Biochemist: What is the starting design, and how does it sit on its target?

The target, a chemokine interleukin-8-like domain-containing protein from Scomber scombrus: MCRTVWMWLLILAVLSLSSESEGERKIPPCCTKSSNARVTKPIKECHELKPRTNCYVHAFLIVTQDNKQYCVKPNAPWLKRLINEGNLKCPPIT

The starting nanobody: QVQLVESGGGLVQAEGSLRLSCLVSGDIFSYSSLGWYRQAPGKQREFVARIYFNGNTEYADSVRGRFTISKDNSKKTLYLQMGSLQPEDTAVYYCRLDYLGTYWGQGTQVTVSS

Co-folded model of the target and the binder:
């Protein structure tokens, strides 16, 4: 009997702590859609956006030198070639 | 550069309503998660509400059922509809945008008189 009460108290405490800490977390960007279209402008940054809670699109976020954003499909042939050749680094955003 | 400008704050009687707006400059609005935070005098800034790309929302327990977060992508504007306001809701309200970095507005004062 006492053992079951302790388990419920521990569960409630963990839930309380978890909800309090989640309000400050940083949330990575999300692409609403993506395409295979080639980005021809000079690339400043590339980031892999993996699927996650509340953002299910897998895409590569490319920022060009003029600060424009492009969402590219992970299997775009031109992008895969640049990454495989070592000509573009696209680390995942954590 | 990205700038966030809050508006709609002011003085309101208890049980009243206010609608806050946050206008976002720049092209990153549609890629970003958006939220509201508040800070009362002498207290730490606390989470109020967040809206995700899929329309899912989160609320602090203290405001759930009284406040509604929404956005308009075409106007690049985030909203907070605040109802049933209480003196404890008195604070500076901040708009927050998460993209590759985190961006904050300057804040708008909300004062709820009893």
């Amino acid at each position: 009997m006492c053992r079951t009460v302790w388990m419920w108290l521990l569960i409630l405490a963990v839930l309380s702590l978890s909800s309090e800490s989640e309000g400050e977390r940083k949330i990575p960007p999300c692409c609403t859609k993506s395409s295979n279209a080639r980005v021809t402008k000079p690339i400043k940054e590339c980031h892999e956006l993996k699927p996650r809670t509340n953002c299910y699109v897998h895409a590569f976020l490319i920022v060009t030198q003029d600060n424009k954003q492009y969402c590219v499909k992970p299997n775009a042939p031109w992008l895969k070639r640049l990454i495989n050749e070592g000509n573009l680094k696209c680390p995942p955003i954590t | 550069q990205v700038q966030l400008v809050e508006s709609g704050g002011g003085l309101v009687q208890a049980e009243g309503s206010l609608r806050l707006s946050c206008l976002v400059s720049g092209d990153i609005f549609s890629y970003s998660s958006l939220g509201w935070y508040r800070q009362a005098p002498g207290k730490q800034r606390e989470f109020v509400a967040r809206i995700y790309f899929n329309g899912n929302t989160e609320y602090a327990d203290s405001v759930r059922g009284r406040f509604t977060i929404s956005k308009d992508n075409s106007k690049k504007t985030l909203y907070l509809q605040m109802g049933s306001l209480q003196p404890e809701d008195t604070a500076v309200y901040y708009c927050r945008l998460d993209y590759l970095g985190t961006y904050w507005g300057q804040g708008t004062q909300v004062t709820v008189s009893s």

Structural biologist: Every structure and binding outcome here comes from computation, not experiment. Numbering runs sequentially along each chain, without an antibody scheme.

The binder lies mainly along the target loop from Gly23 to Cys30. In CDR1, Asp27 forms a salt bridge with target Lys68, and Tyr31 pairs backbones with target Cys30. CDR2 meets target Ile27 and Asn54, while CDR3 runs from target Arg25 to Pro29 and reaches the neighbouring strands. Framework residues Tyr37 and Phe47 rest against target Gly23. This design is our first reference.

Biochemist: What affinity change is expected from mutating binder Phe53 to Tyr?

Structural biologist: None to speak of. This CDR2 ring lies against target Pro29, Cys30 and Cys55. Tyrosine keeps Cys30 and adds packing and a hydrogen bond with target Thr32, while binder Asp98 loses its bond to the target Ile27 backbone. Gains and losses seem to cancel, and the reference stays.

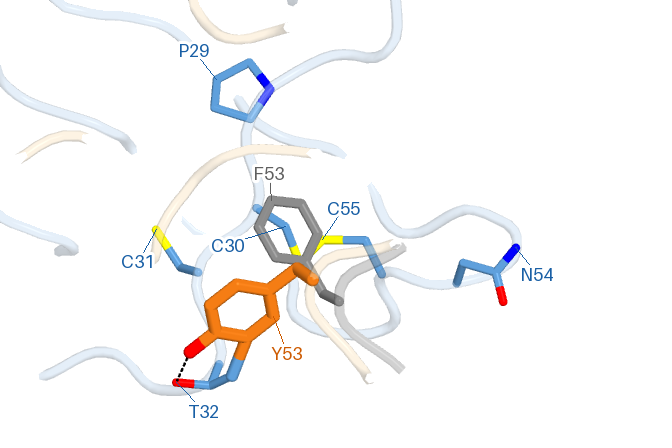
Binder Phe53 to Tyr near target Pro29, Cys30, Thr32 and Cys55, with the old side chain gray, the new one orange and target residues blue. Here and below, any dashes link polar atoms that lie close in one sampled model; the text follows the consensus of the predictions, so the two can differ.

Biochemist: Does Tyr52 to Pro improve predicted binding?

Structural biologist: No, it is a large regression. In CDR2, Tyr52 packs against target Ile27 and Asn54, and with proline the complex cannot be placed reliably. Proline removes the aromatic surface and constrains the backbone, and either could matter.

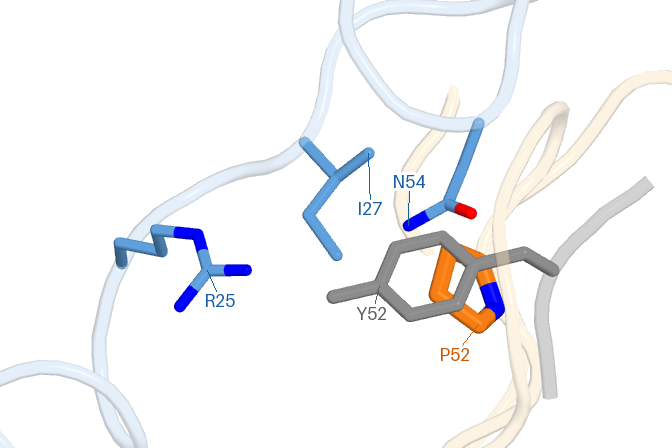
Binder Tyr52 to Pro, overlaid on the earlier pose, with target Arg25, Ile27 and Asn54.

Biochemist: Does Asn56 to Asp leave predicted binding unchanged?

Structural biologist: No, it drops sharply, and no dependable pose emerges. This CDR2 amide touches and hydrogen-bonds to target Asn54. Aspartate is similar in shape but charged and unable to donate a side-chain hydrogen bond, so the site may prefer a neutral partner.

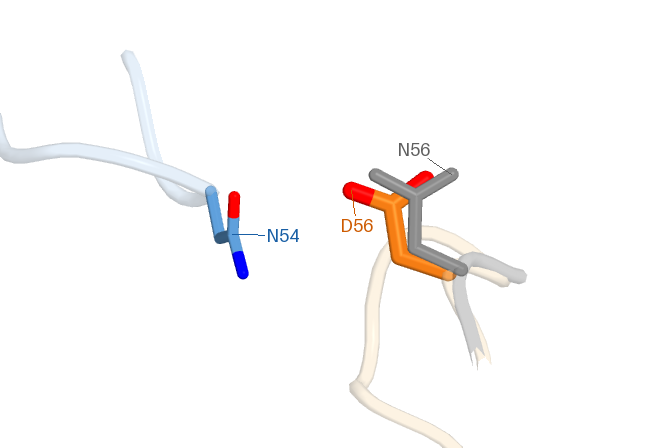
Binder Asn56 to Asp beside target Asn54.

Biochemist: Is Tyr99 to Trp modelled as a help, a hindrance or neither?

Structural biologist: A major hindrance. Tyr99 in CDR3 nestles against target Pro29, Leu61 and Gln69, whereas the tryptophan variant finds no convincing placement. The larger ring may fit that patch poorly.

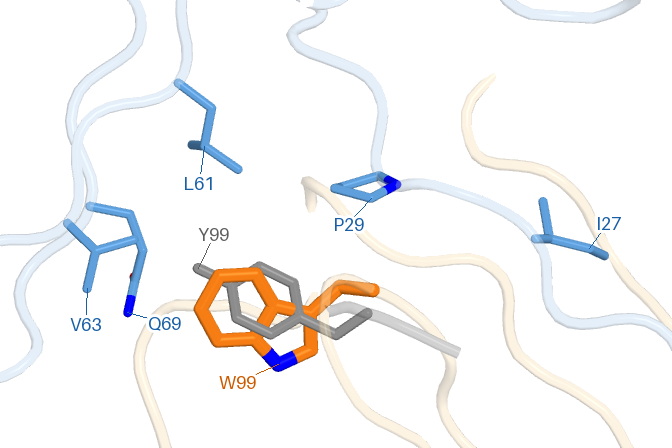
Binder Tyr99 to Trp among target Pro29, Leu61, Val63 and Gln69.

Biochemist: How should affinity shift with Tyr52 to Asn plus Arg96 to Glu?

Structural biologist: A steep decrease is predicted, with no trustworthy pose. The first mutation removes the ring against target Ile27 and Asn54. The second reverses the charge of a CDR3 residue that hydrogen-bonds to the target Arg25 backbone. Either could be responsible.

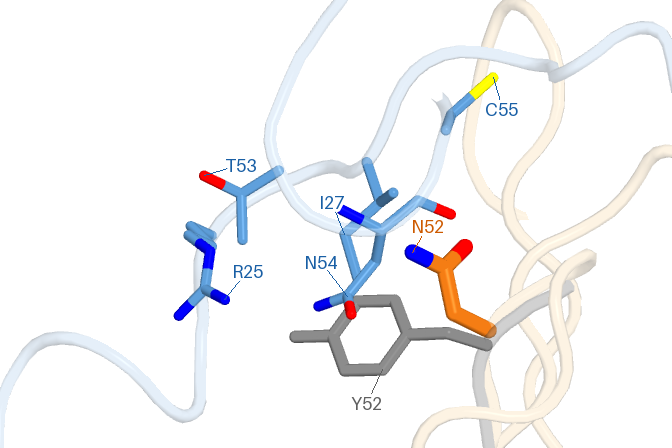
Binder Tyr52 to Asn, overlaid on the earlier pose, with target Arg25, Ile27 and Asn54.

Biochemist: Is Leu100 to Asn expected to bind better?

Structural biologist: No, far worse, and its position on the target is uncertain. Leu100 in CDR3 packs against target Pro29 and His47, and its backbone bonds to target Lys26. Asparagine could still offer that backbone, so losing the hydrophobic side chain is the likelier cause.

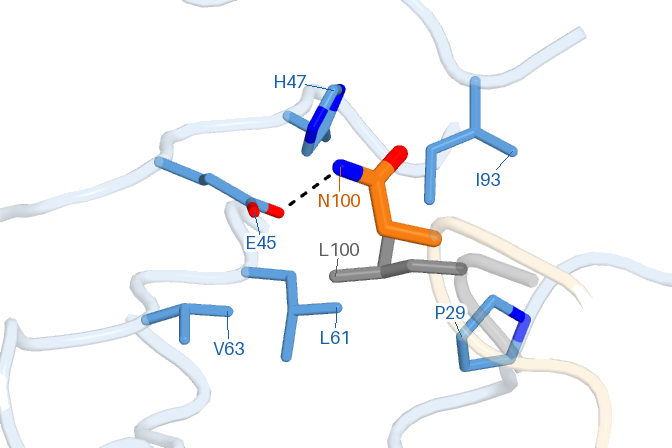
Binder Leu100 to Asn near target Pro29, His47, Leu61 and Val63.

Biochemist: With Ser30 to Leu and Tyr99 to Ser, does computed binding stay the same?

Structural biologist: No, it falls a long way, without a credible pose. Ser30 in CDR1 only grazes target Cys30 and Thr32, while Tyr99 covers target Pro29, Leu61 and Gln69. I suspect the missing ring, though the added leucine could contribute.

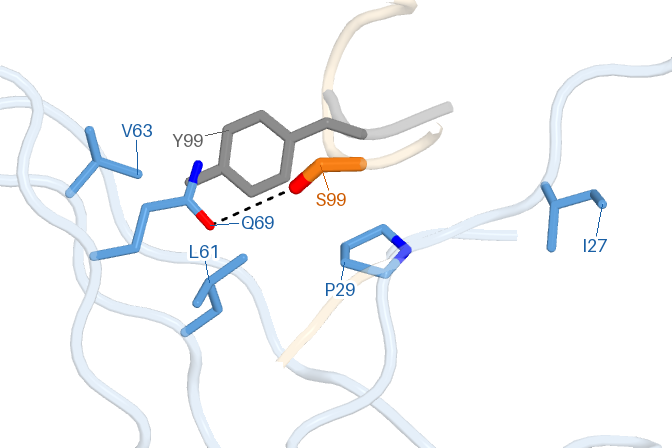
Binder Tyr99 to Ser facing target Pro29, Leu61 and Gln69.

Biochemist: What is the predicted verdict on Ser33 to Ala?

Structural biologist: A big help, and it becomes the reference. Both residues pack against target Ile27 from CDR1, and shedding a hydroxyl plausibly suits that nonpolar neighbour. The contacts alone don't explain the gain: binder Tyr37 actually loses its packing on target Gly23, and binder Asp98 its bond to the target Ile27 backbone.

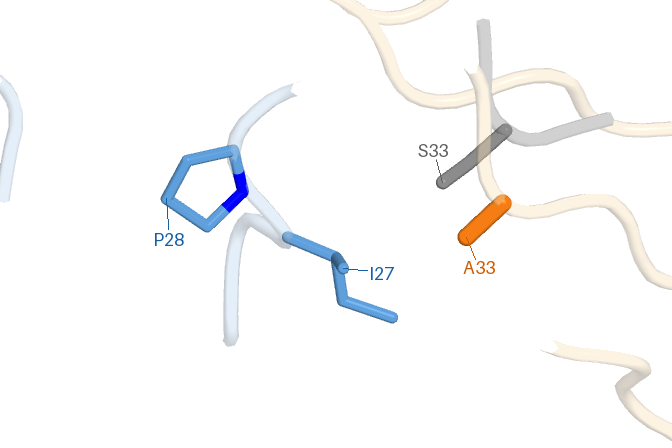
Binder Ser33 to Ala beside target Ile27 and Pro28.

Biochemist: With Ala33 in place, what affinity change is expected from Phe53 to Tyr?

Structural biologist: Again, hardly any. Phenylalanine here contacts target Ile27, Pro29, Cys30 and Cys55. Tyrosine swaps Ile27 for target Asn54 and hydrogen-bonds to target Arg52 and the Pro28 backbone. Those bonds may only repay the cost of taking the hydroxyl out of water. Phenylalanine stays.

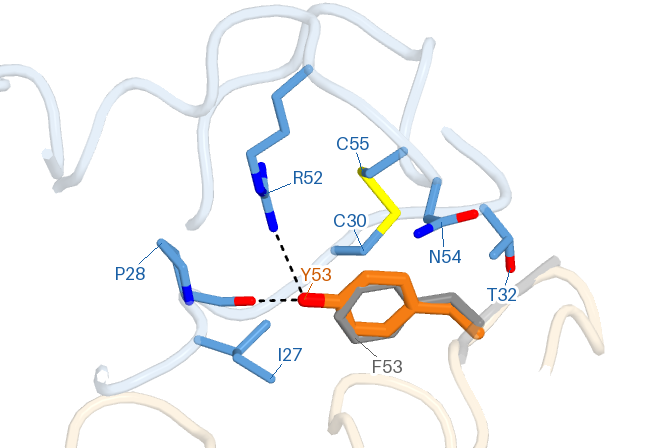
Binder Phe53 to Tyr with target Pro28, Cys30, Arg52, Asn54 and Cys55.

Biochemist: Do Tyr31 to Arg and Phe53 to Trp together improve predicted binding?

Structural biologist: No, they set it back badly. Arg31 keeps the backbone pairing with target Cys30, but replaces tyrosine's packing on target Gln69 and Cys71 with packing on Cys30 and a hydrogen bond to Gln69. Trp53 spreads further, reaching target Thr32, Arg52 and Asn54. Binder Tyr99 gains a bond to target Gln69, and binder Leu100 loses its bond to target Lys26. Extra contacts are no guarantee, and neither mutation can be blamed alone.

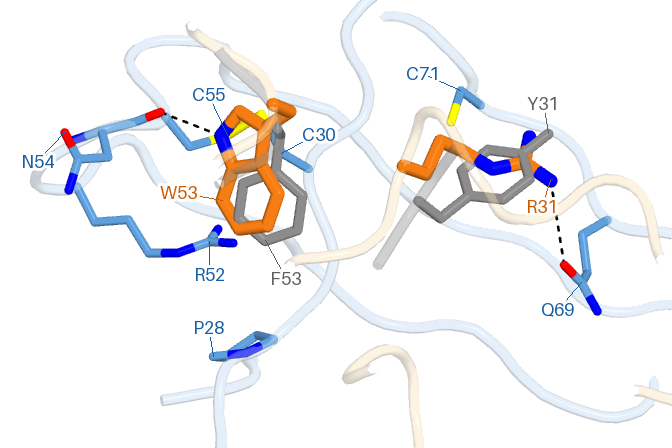
Binder Tyr31 to Arg and Phe53 to Trp with target Cys30, Arg52, Asn54, Gln69 and Cys71.

Biochemist: Is computed binding unchanged by Phe53 to Leu with Asn54 to Gln?

Structural biologist: No, it goes down, and the nanobody docks differently. Leu53 leaves the target Pro29 region, pairs backbones with target Ile43 and also contacts Lys44, Glu45 and Leu88. Binder Asn54 had hydrogen-bonded to target Asn54, but glutamine merely brushes target Lys41, Ile43 and Asn87. With the pose shifted, this step says little about either side chain at the original site.

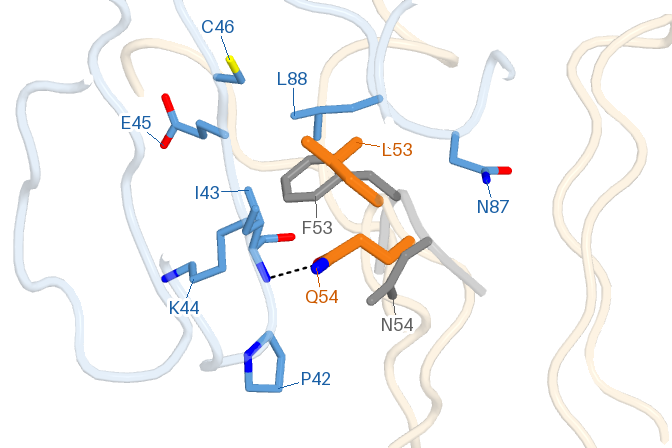
Binder Phe53 to Leu and Asn54 to Gln, with the old binder overlaid on the new pose, near target Ile43, Lys44, Glu45 and Leu88.

Biochemist: On the Ala33 reference, is Asn56 to Asp predicted to help, hinder or do neither?

Structural biologist: It hinders. Aspartate keeps the hydrogen bond to target Asn54, but neighbouring binder Asn54 loses its own bond to that residue. Binder Arg96 gains contact with target Glu24, apparently without compensating. The charge may disturb this small cluster of amides.

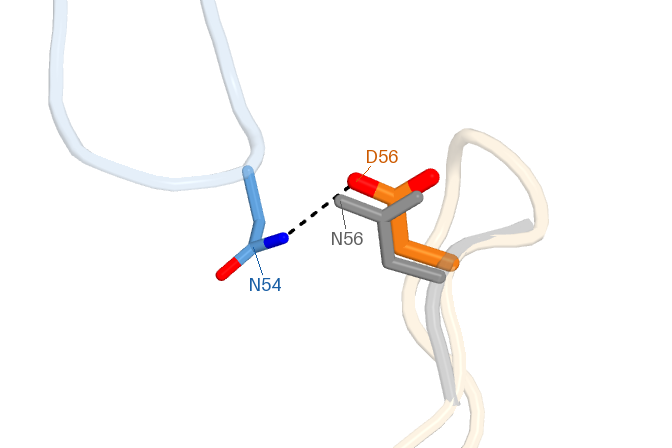
Binder Asn56 to Asp with target Asn54.

Biochemist: What does Phe53 to Arg do to the expected affinity?

Structural biologist: It lowers it greatly. Arginine gives up target Ile27, Pro29 and Cys55, keeps Cys30 and hydrogen-bonds to Thr32, while binder Leu100 loses its bond to target Lys26. Tyrosine made similar contacts in the first step at no predicted cost, so I suspect the positive charge, with target Arg52 nearby.

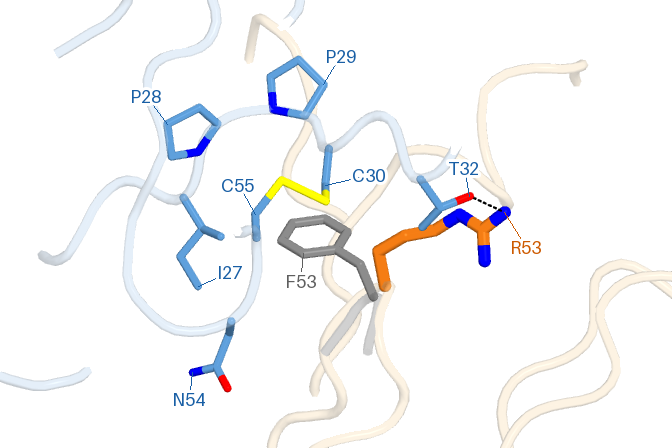
Binder Phe53 to Arg among target Pro29, Cys30, Thr32 and Cys55.

Biochemist: Is Phe53 to Val with Gly101 to Arg a predicted improvement?

Structural biologist: Yes, and both carry forward into the new reference. Of the ring's partners, valine keeps only target Cys30. Arg101 in CDR3 just skims target Lys26, as glycine did, and binder Leu100 again loses its bond to Lys26. The contacts don't account for the gain, and neither mutation can claim it alone, but an aromatic ring at 53 looks dispensable.

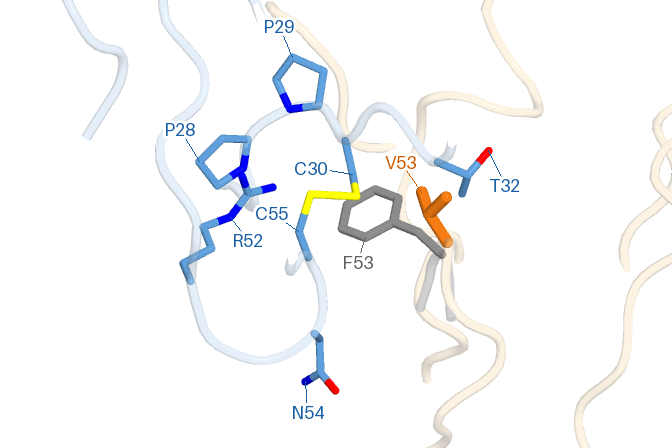
Binder Phe53 to Val near target Pro29, Cys30 and Cys55.

Biochemist: Does Val53 to Phe with Asp98 to Gly leave modelled binding where it is?

Structural biologist: No, it plunges, and no reliable pose remains. Val53 touched target Cys30, and Asp98 in CDR3 lay against target Lys26 and Ile27. Earlier references accommodated phenylalanine, so suspicion falls on glycine, which removes an acidic side chain beside a lysine and may loosen the loop.

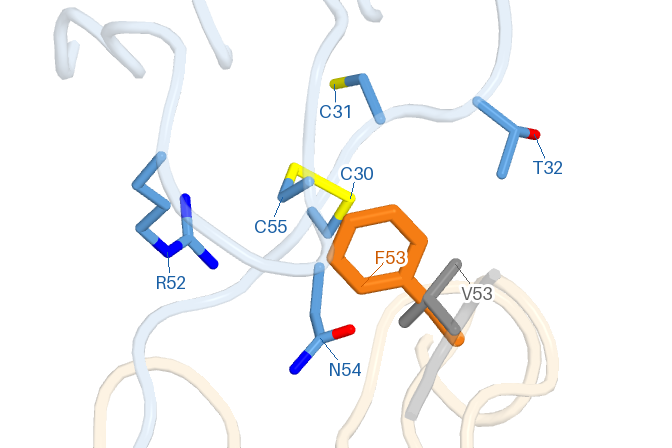
Binder Val53 to Phe, overlaid on the earlier pose, with target Cys30, Thr32 and Cys55.

Biochemist: What is the computed verdict on Tyr52 to Asp with Asn56 to Asp?

Structural biologist: A severe hindrance, with the docking unresolved. The pair replaces the ring against target Ile27 and Asn54, and the amide bonded to target Asn54, with negative charges. Both probably cost something, since earlier changes at each position also fared poorly.

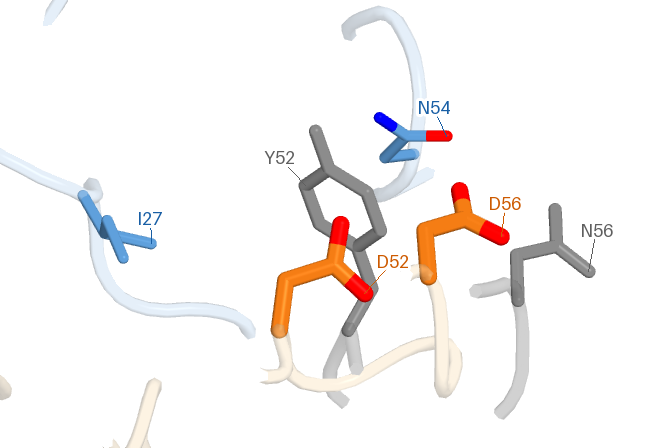
Binder Tyr52 to Asp and Asn56 to Asp with target Ile27 and Asn54.

Biochemist: What affinity change is expected from Tyr99 to Trp with Arg101 to Phe?

Structural biologist: A large decrease. Trp99 keeps target Pro29 and Gln69 but trades Leu61 for Val63, and Phe101 loses arginine's light touch on target Lys26. Binder Ile28, Tyr37 and Leu100 pick up target Gln69, Gly23 and Leu61, respectively, which suggests the interface resettles around the bulkier ring. That fits the earlier tryptophan result, though losing Arg101 may also count.

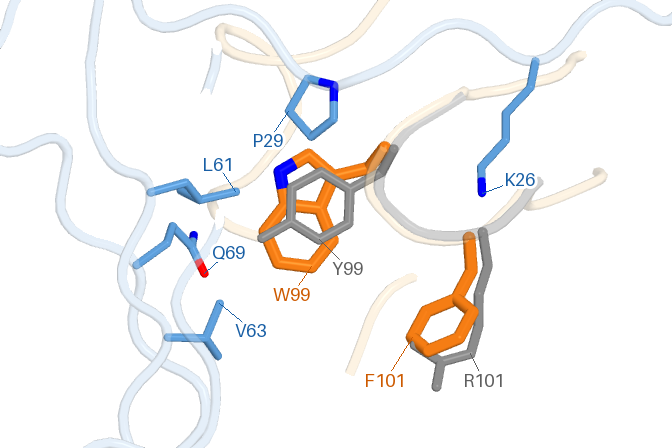
Binder Tyr99 to Trp and Arg101 to Phe with target Lys26, Pro29, Leu61, Val63 and Gln69.

Biochemist: Does Tyr31 to Trp with Ala33 to Gly improve predicted binding?

Structural biologist: No, it is a large regression. Trp31 still pairs backbones with target Cys30 and packs on Gln69, but loses Cys71. Gly33 scarcely reaches target Ile27, where alanine packed. Binder Leu100 gains target Leu61, yet the thinner packing at the mutated positions probably outweighs that.

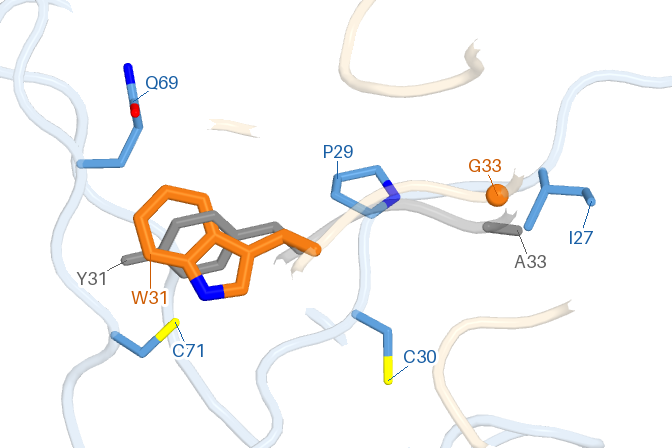
Binder Tyr31 to Trp and Ala33 to Gly with target Ile27, Cys30, Gln69 and Cys71.

Biochemist: So which design comes out best?

Structural biologist: The one carrying Ser33 to Ala, Phe53 to Val and Gly101 to Arg. It is predicted to bind far better than the start, with a confidently modelled interface.

Its sequence: QVQLVESGGGLVQAEGSLRLSCLVSGDIFSYSALGWYRQAPGKQREFVARIYVNGNTEYADSVRGRFTISKDNSKKTLYLQMGSLQPEDTAVYYCRLDYLRTYWGQGTQVTVSS

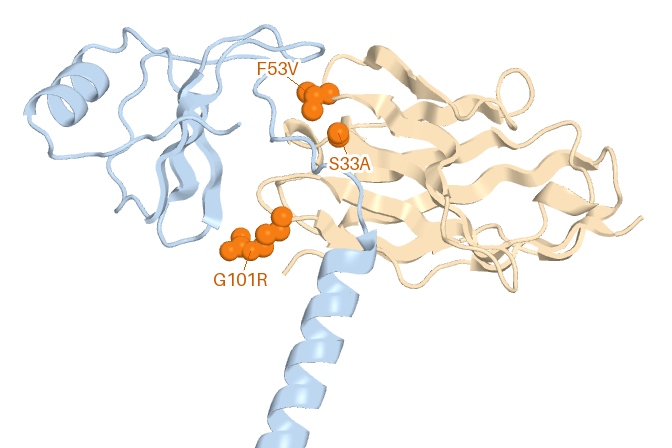
The whole final complex, with the target pale blue, the binder pale orange and side chains that differ from the start as orange spheres.

Biochemist: What does this target want from a binder?

Structural biologist: The predictions favor close, largely nonpolar packing along target Ile27 to Cys30 and the adjacent strands. On the binder, that means alanine at 33 and tyrosine at 52 against target Ile27, tyrosine at 99 over target Pro29, Leu61 and Gln69, and leucine at 100 against target Pro29 and His47. Tyr31 and Asp98 also look worth keeping, though they were only changed in pairs.

Around that core, the models favor a neutral amide at binder 56 facing target Asn54. The final model also has binder Asp27 salt-bridged to target Lys68, and binder Arg50 and Arg96 to target Glu24, though no step isolates those bridges. Binder position 53 accepts phenylalanine or tyrosine, or valine alongside Arg101.

The predictions argue against aspartate at 56, arginine at 53, tryptophan at 99, asparagine at 100 and removing the ring at 52. Here, a well-matched side chain appears to matter more than added bulk or extra hydrogen bonds.